# Substitutions in a minibinder against a bacterial isochorismatase family protein

The target was a bacterial isochorismatase family protein.

Target sequence: MHFFERGTKGVLLHEQLKTTHSSIIIEKHFPNSFIETNLKETLDSLGVQQVIITGMMTHMCIDSTTRASKELGYQPILISDATATKALTFEAHEIPAEAVQRAFLSALETFSTVMKTADYLNGLQKNCVFTNKGKGSFALSGS

Starting binder: QTLLDEINRDTPPIGYLEYKGKKFVVLFDQPDAKKYVKSEEELKEYAKAYREVKKRTGELVERIREIINQ

The predicted pose of the binder on its target:
């Protein structure tokens, strides 16, 4: 069993969405959550294909983990409005947090699907409309 | 210091999900704030952003559950 040191953060994974809110906490050591962790083994044991990514910071852990997810064969979906970053400074020039956020989200579109919460949920909701239970047919209704 | 300890102990809701044959997970990924937040002013800003991102992640997970169960 891994010991979680005070001040150590990790990737949180909820194991049972439909019944309980139990979570898997994975201690990490680098911005890339796959390095020196059991994250890959955990996702593979669950048969996960899509990895929906939220968290902080967009320019650091989100950037590293998203790229690694794609390179490892998963399908990363980055929820742009459930991430945040900070202002950065390069050669004494401050880059505002908003500009950092936009630049990194733009770059991450090469590696992932980047979308807002509402757009993700709308796409998911469109696939849930059924006209009759137990008949095996599907139809769209107004929503 | 106490605020940082609260952030480090916090376990936001995240979810694993299977819907229409697809299996996916919601990750809430974060650094060790002590390593990457250099000042007390940055820590206060980090904590504010952290709370908002955590809230939005939890709302995403709950909305996914609602859609699946309708």
């Amino acid at each position: 069993m891994h010991f979680f040191e005070r001040g150590t953060k990790g990737v949180l994974l909820h194991e049972q969405l439909k019944t309980t809110h139990s979570s898997i906490i994975i201690e990490k050591h680098f911005p890339n959550s796959f390095i020196e962790t059991n994250l890959k083994e955990t996702l593979d044991s669950l048969g996960v294909q899509q990895v929906i990514i939220t968290g902080m910071m967009t320019h650091m852990c989100i950037d590293s983990t998203t790229r690694a997810s794609k390179e490892l064969g998963y399908q990363p979906i980055l929820i742009s409005d459930a991430t945040a970053t900070k202002a950065l400074t390069f050669e004494a020039h401050e880059i505002p947090a908003e500009a950092v956020q936009r630049a990194f989200l733009s770059a991450l579109e090469t590696f992932s699907t980047v979308m807002k919460t509402a757009d993700y949920l709308n796409g998911l909701q469109k696939n849930c409309v059924f006209t009759n239970k137990g008949k095996g047919s599907f139809a769209l209704s107004g929503s | 210091q106490t605020l940082l300890d609260e952030i480090n102990r916090d376990t936001p809701p995240i979810g694993y999900l299977e819907y229409k044959g697809k299996k996916f997970v919601v990750l809430f990924d974060q650094p060790d704030a002590k390593k990457y937040v250099k000042s007390e002013e940055e820590l206060k800003e980090y904590a504010k952003a952290y709370r908002e991102v955590k809230k939005r992640t939890g709302e995403l997970v709950e909305r996914i559950r609602e859609i699946i169960n309708q």

Nothing was measured in a lab: the structures were computed, and each outcome reflects a prediction model's assessment of the interface.

## Design 1

We began with Asn8Trp + Thr11Ser + Glu18Asp + Val26Pro in the binder, and predicted affinity fell. The binder adopted a different pose, its residue 8 moving from target Lys9 to Phe30, Pro31 and Cys61. In the second strand, Pro26 lost valine's contact with target Ile52. Proline lacks a backbone NH, so it may have disturbed this strand, which paired with the target.

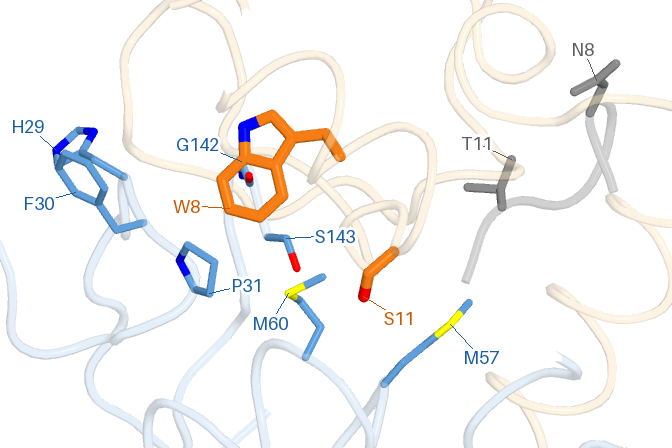
Asn8Trp and Thr11Ser near target Phe30, Pro31 and Met60, with the old binder overlaid on the new pose, old side chains gray, new ones orange and target residues blue. Here and below, any dashes link polar atoms that lie close in one sampled model; a bond that most other predictions lack is treated as absent in the text.

## Design 2

Leu17Tyr + Val26Phe + Glu62Trp left predicted affinity about level. Phe26 kept target Ile52 and added Thr54, and Trp62 reached target Leu12, but Tyr17 gave up packing against target Leu17. Gains and losses perhaps cancelled. The starting binder remained the running best.

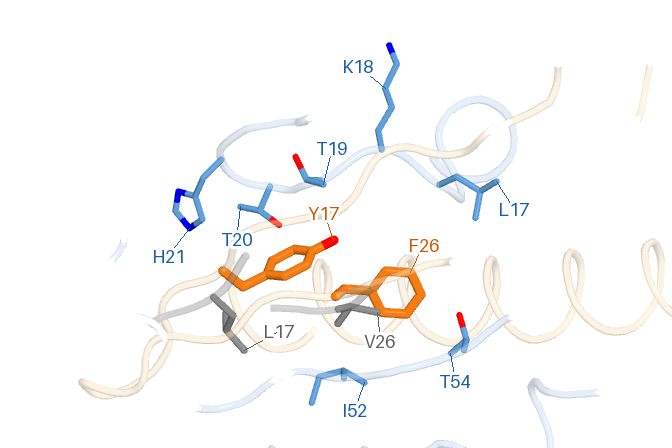
Val26Phe and Leu17Tyr with target Ile52, Thr54, Thr20 and His21.

## Design 3

With Thr11Val + Leu17Glu + Pro31Asn, predicted affinity rose. In the loop after the second strand, Pro31 had rested on target Cys61. Asn31 kept that contact, added Met57 and formed a backbone hydrogen bond with Met56, plausibly using the NH that proline lacked. Val11 traded target Leu12 for Ile25, while Glu17 made no lasting contact. All three were carried forward.

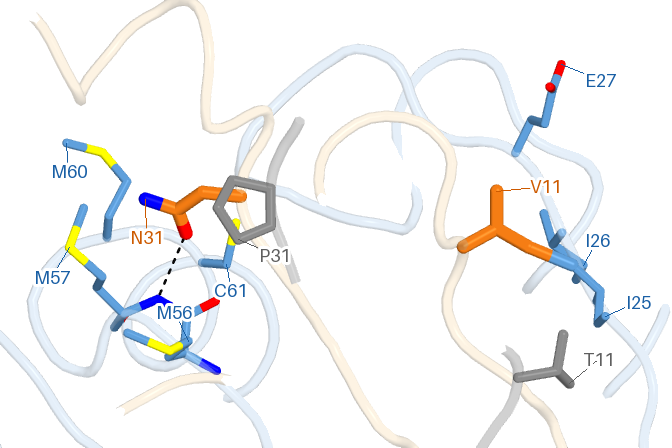
Pro31Asn and Thr11Val with target Met56, Met57, Cys61 and Ile25.

## Design 4

Glu42Asp + Leu60Gln + Ile64Trp, all in the binder's second helix, came out far behind the new running best in the prediction. The shorter Asp42 lost the salt bridge to target Lys86. Gln60 hydrogen-bonded to target Thr117 but left Tyr120 and Leu121, and Trp64 also lost Tyr120. Loosened packing against this largely hydrophobic target helix was one likely cost.

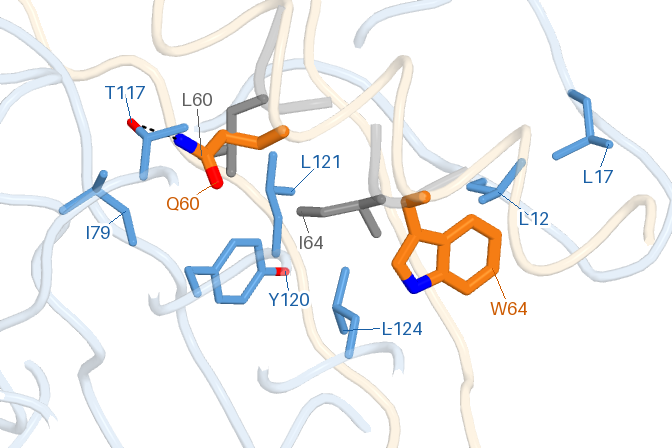
Leu60Gln and Ile64Trp with target Thr117, Tyr120, Leu121 and Leu124.

## Design 5

Predicted affinity fell with Glu17Lys + Lys20Arg + Leu27Phe + Val61Leu. Leu27 had packed against target Val51. Phe27 kept the strand's hydrogen bonds and reached further, to target Leu39, Leu43 and Ile53 among others, while Arg20 switched its hydrogen bond from target Thr131 to Asn127. The pose shifted, so the ring may have been too bulky.

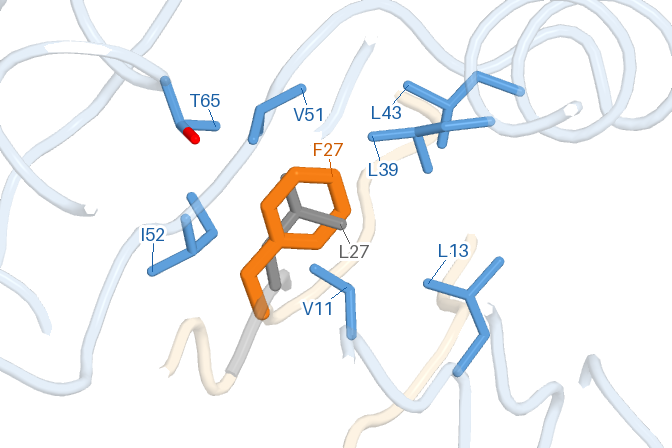
Leu27Phe among target Leu39, Leu43 and Val51.

## Design 6

Glu6Met + Asp10Glu + Glu62Pro came out behind in the prediction. None of these positions held a stable target contact before or after, so contacts did not explain the result. Proline within the second helix may have distorted it.

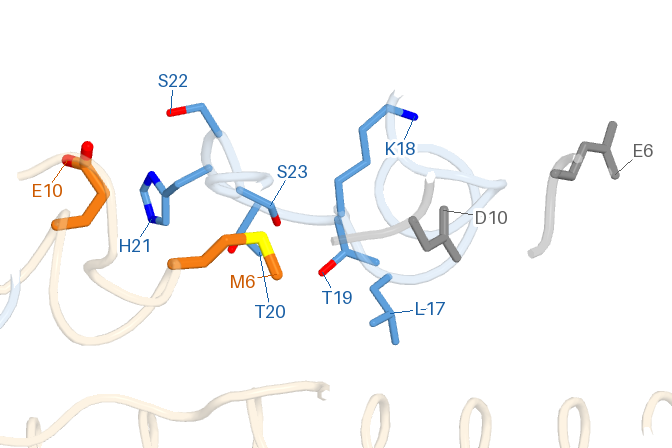
Glu6Met and Asp10Glu, with the old binder overlaid on the new pose, near target Leu17 through Ser23.

## Design 7

For Tyr16Phe + Tyr19Arg + Asp29Glu + Lys35Ala, the prediction hardly moved. Glu29 preserved aspartate's salt bridge to target Lys28 and hydrogen bonds to Ser33 and Thr65, suggesting that either acid suited this polar site. Phe16 lost target Leu46, and Arg19 exchanged packing on target Leu124 for hydrogen bonds to nearby backbone. None was kept.

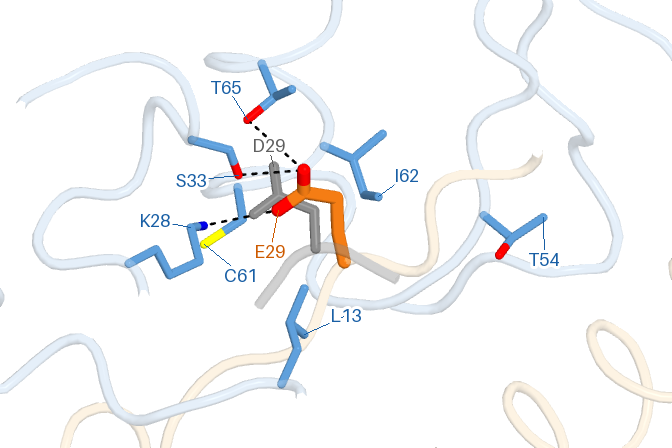
Asp29Glu with target Lys28, Ser33 and Thr65.

## Design 8

Arg51Tyr + Ile64Thr + Ile67Leu lowered predicted affinity. Near the end of the binder's second helix, the smaller Thr64 lost target Tyr120, and Leu67 lost target Gln125. Position 51 stayed out of the interface. Thinner packing against the target helix may have been responsible.

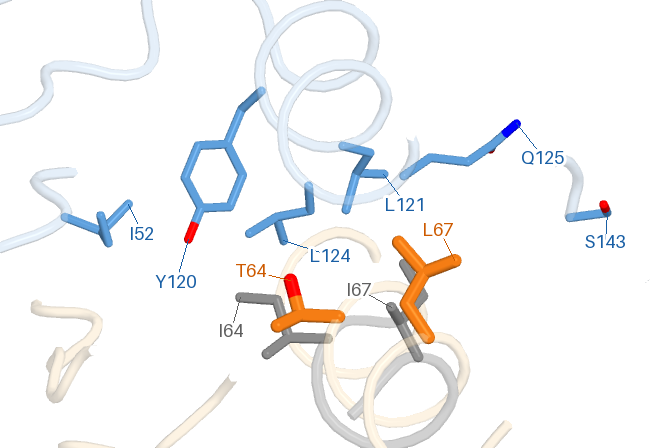
Ile67Leu and Ile64Thr with target Tyr120, Leu121, Leu124 and Gln125.

## Design 9

Asn31Asp + Glu42Ser + Ile64Gln finished about even with the running best in the prediction and was set aside. Asp31 retained the backbone bond to target Met56. Ser42 lost the salt bridge to target Lys86, which therefore seemed dispensable here. Unlike tryptophan or threonine, Gln64 held both target Tyr120 and Leu124, also hydrogen-bonding to the tyrosine.

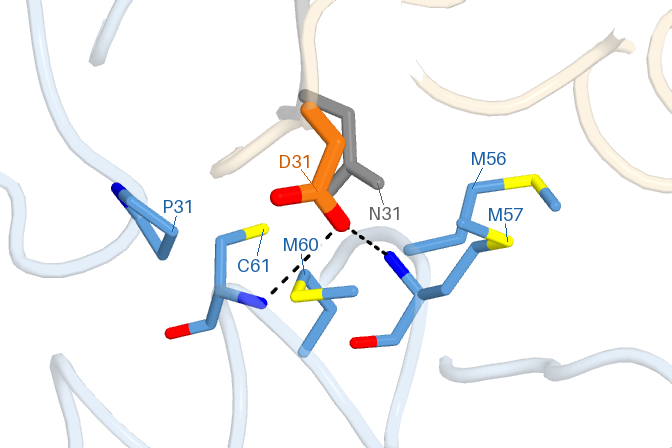
Asn31Asp with target Met56, Met57, Met60 and Cys61.

## Design 10

Asp10Gly + Pro12Val + Lys22Leu came out ahead in the prediction. Positions 10 and 12 had lacked stable contacts. Now Gly10 formed a backbone hydrogen bond with target Lys28, and Val12 did so with Ile26. Replacing proline with strand-favoring valine probably helped the binder's first strand pair with the target. Binder Arg9 also gained a salt bridge to target Glu27, and Leu22 settled against target Gln50. This became the running best.

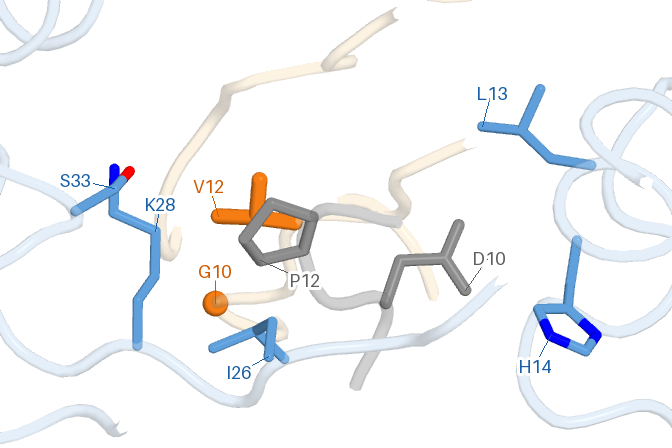
Pro12Val and Asp10Gly with target Ile26 and Lys28.

## Design 11

After Val12Ile + Ile14Ala + Asp29Ser, predicted affinity dropped. The first strand lost its backbone bonds to target Ile26 and Ile24, and Ala14 lacked isoleucine's packing against target Ile24 and Leu39. Uncharged Ser29 still hydrogen-bonded to target Lys28, but forfeited the salt bridge and the bond to Thr65. Either region could have accounted for the decline.

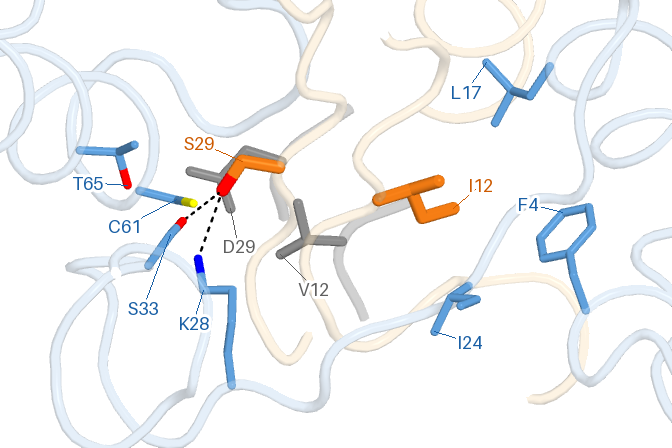
Asp29Ser and Val12Ile with target Lys28, Ser33, Thr65 and Ile24.

## Design 12

Leu22Gln + Val25Gln + Leu27Met fell behind in the prediction. Positions 25 and 27 kept their backbone bonds, and Met27 added target Leu39. Gln25, however, placed a polar amide against target Leu43 and Val48, a plausible penalty. Binder Tyr16 also lost its backbone bond to target Ser22.

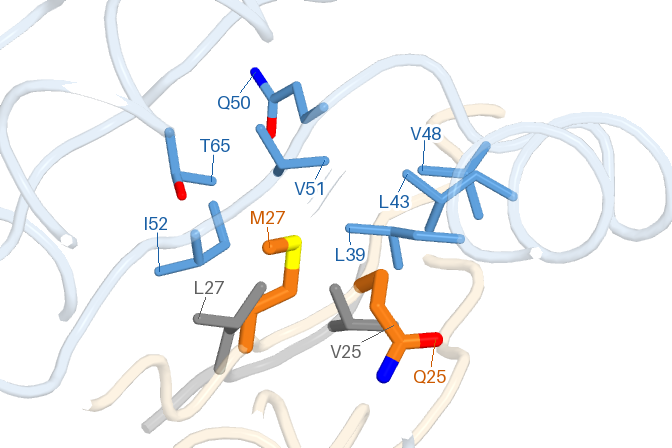
Leu27Met and Val25Gln with target Leu39, Leu43, Val48 and Val51.

## Design 13

Ile14Ala + Glu18Ile + Arg63Lys sent predicted affinity sharply down. Lys63 packed against target Leu121 as arginine had, and position 18 had little contact to lose. Ala14 again gave up target Ile24 and Leu39. Though never changed alone, Ile14 looked like a hydrophobic anchor for the first strand.

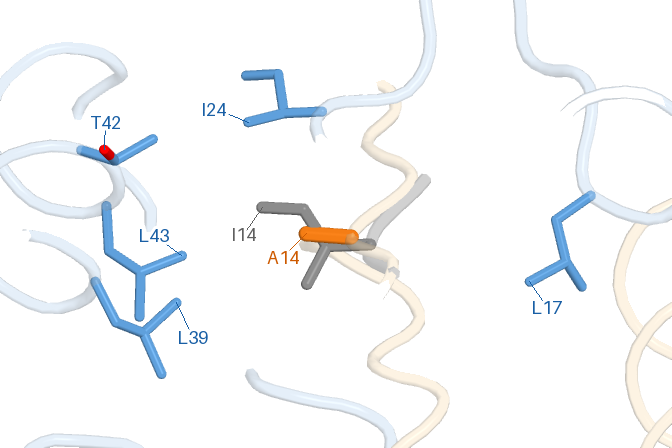
Ile14Ala with target Ile24 and Leu39.

## Design 14

With Gly21Trp + Asn31Gln + Arg56Glu, the binder came out far behind in the prediction. Arg56, in the second helix, had hydrogen-bonded to the backbone of target Asp81. Glu56 instead put a negative charge near that acid, probably causing repulsion. Gln31 lost a hydrogen bond to the backbone of target Phe30, and Trp21 reached target Phe138 but replaced a flexible loop glycine.

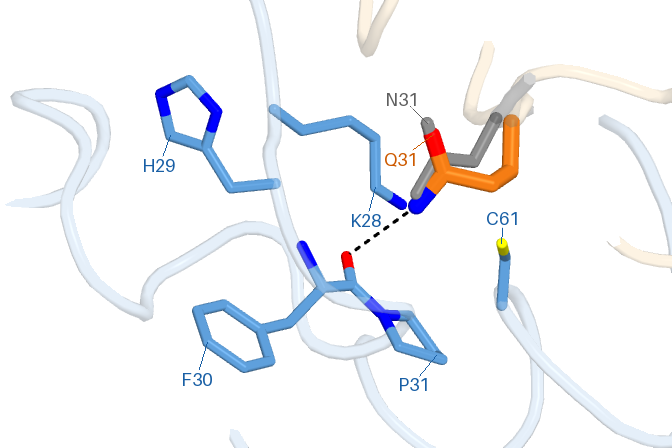
Asn31Gln with target Lys28, Phe30 and Cys61.

## Design 15

Thr2Ser + Lys35Arg + Val61Ile made no clear difference to predicted affinity. These were conservative substitutions: Ile61 lay against target Leu17 just as valine had, and Arg35 added a hydrogen bond to the backbone of target His29. The running best stood.

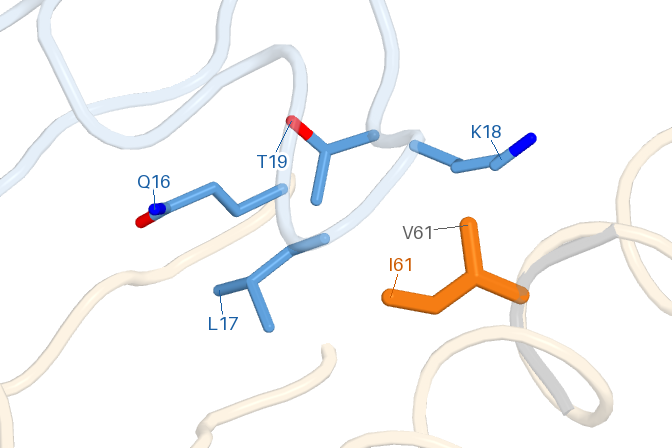
Val61Ile beside target Gln16 and Leu17.

## Design 16

Predicted affinity rose with Gly15Phe + Val25Ala + Gln30Lys + Gly58Ala. Gly15 had only grazed the target, whereas Phe15 packed against target Leu17 and Ser23. Its neighbors Pro13 and Ile14 gained target Ile25 and Ile26, suggesting a better seated strand. Ala25 shed target Leu43 and Val51 but kept its backbone bonds and stayed nonpolar. Lys30 and Ala58 made only glancing contacts, though alanine may have steadied the helix. All four were carried forward.

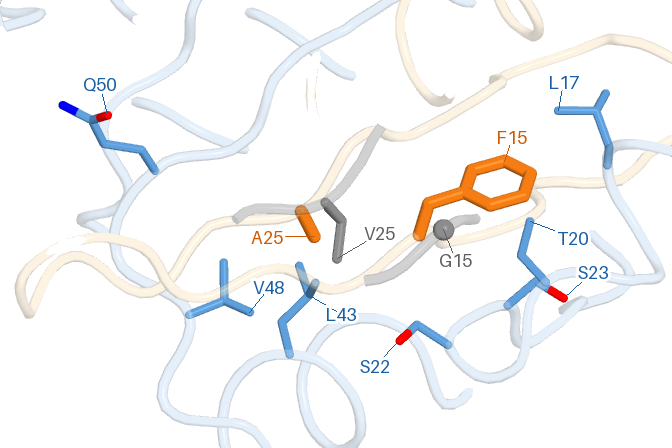
Val25Ala and Gly15Phe with target Leu43, Val48, Leu17 and Ser23.

## Design 17

Arg9His + Asp29Trp + Leu60Trp brought a large fall in predicted affinity. Both tryptophans touched more of the target, with Trp60 reaching Ile52, Thr54 and Ile79. But His9 lost the salt bridge to target Glu27, and Trp29 lost the one to Lys28. The added bulk apparently could not replace those charge pairs, and may have crowded the interface.

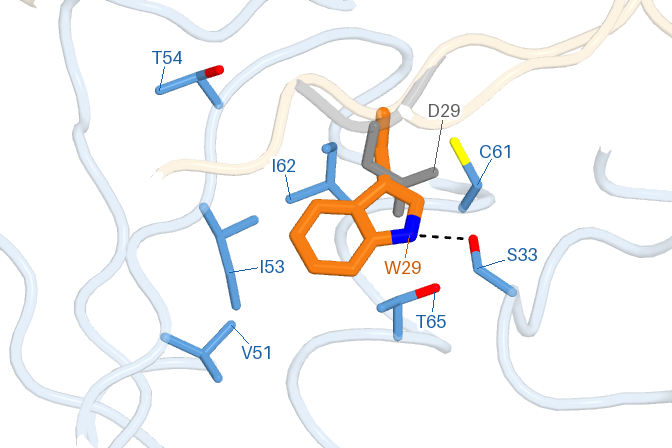
Asp29Trp with target Ser33, Ile53, Ile62 and Thr65.

## Design 18

Val11Ile + Tyr50Phe + Leu60Met left predicted affinity essentially unchanged and was not kept. Ile11 still met target Ile25, and Phe50 still met target Met56, so the tyrosine hydroxyl seemed unnecessary. Met60 moved from target Tyr120 and Leu121 to Ile79 and Thr117. Glutamine had made a similar move in design 4, suggesting that hydrophobic character mattered here more than exact partners.

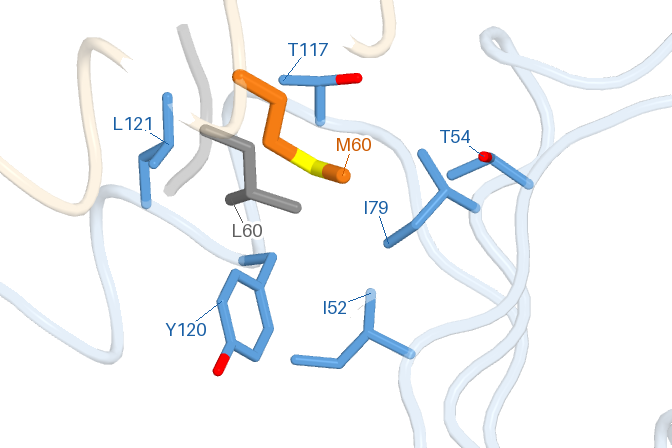
Leu60Met with target Ile79, Thr117, Tyr120 and Leu121.

## What the target wanted from a binder

The overall best was design 16, which combined the substitutions of designs 3, 10 and 16 and came out far ahead of the start in the prediction.

Final binder: QTLLDEINRGVVPIFYEEYKGLKFAVLFDKNDAKKYVKSEEELKEYAKAYREVKKRTAELVERIREIINQ

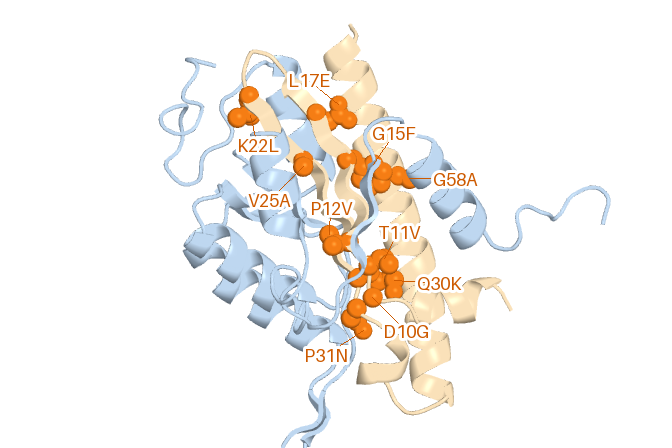
The final complex, with the target pale blue, the binder pale orange and side chains that differ from the start as orange spheres.

Substitutions always came in groups, so individual roles remained inferences. Above all, the predictions favored backbone pairing: binder residues 10 to 14 along target Ile24 to Lys28, and binder residues 23 to 31 along target Gln49 to Met56. They favored replacing the prolines at binder positions 12 and 31, with hydrophobic Val12, Ile14 and Phe15, a small nonpolar residue at 25 and leucine at 27.

They also favored complementary charges: an acid at binder position 29 for target Lys28, and arginines at 9 and 56 near target Glu27 and Asp81. Against the target helix bearing Tyr120, Leu121 and Leu124, the binder fared best with medium-sized hydrophobic residues at 60, 64 and 67, although glutamine was tolerated at 64.

The predictions argued against new prolines in the binder's second strand or second helix, alanine at 14, glutamine at 25 or 60, an acid at 56, and large rings at 27, 29, 60 or 64. Touching more of the target was not enough to raise predicted affinity.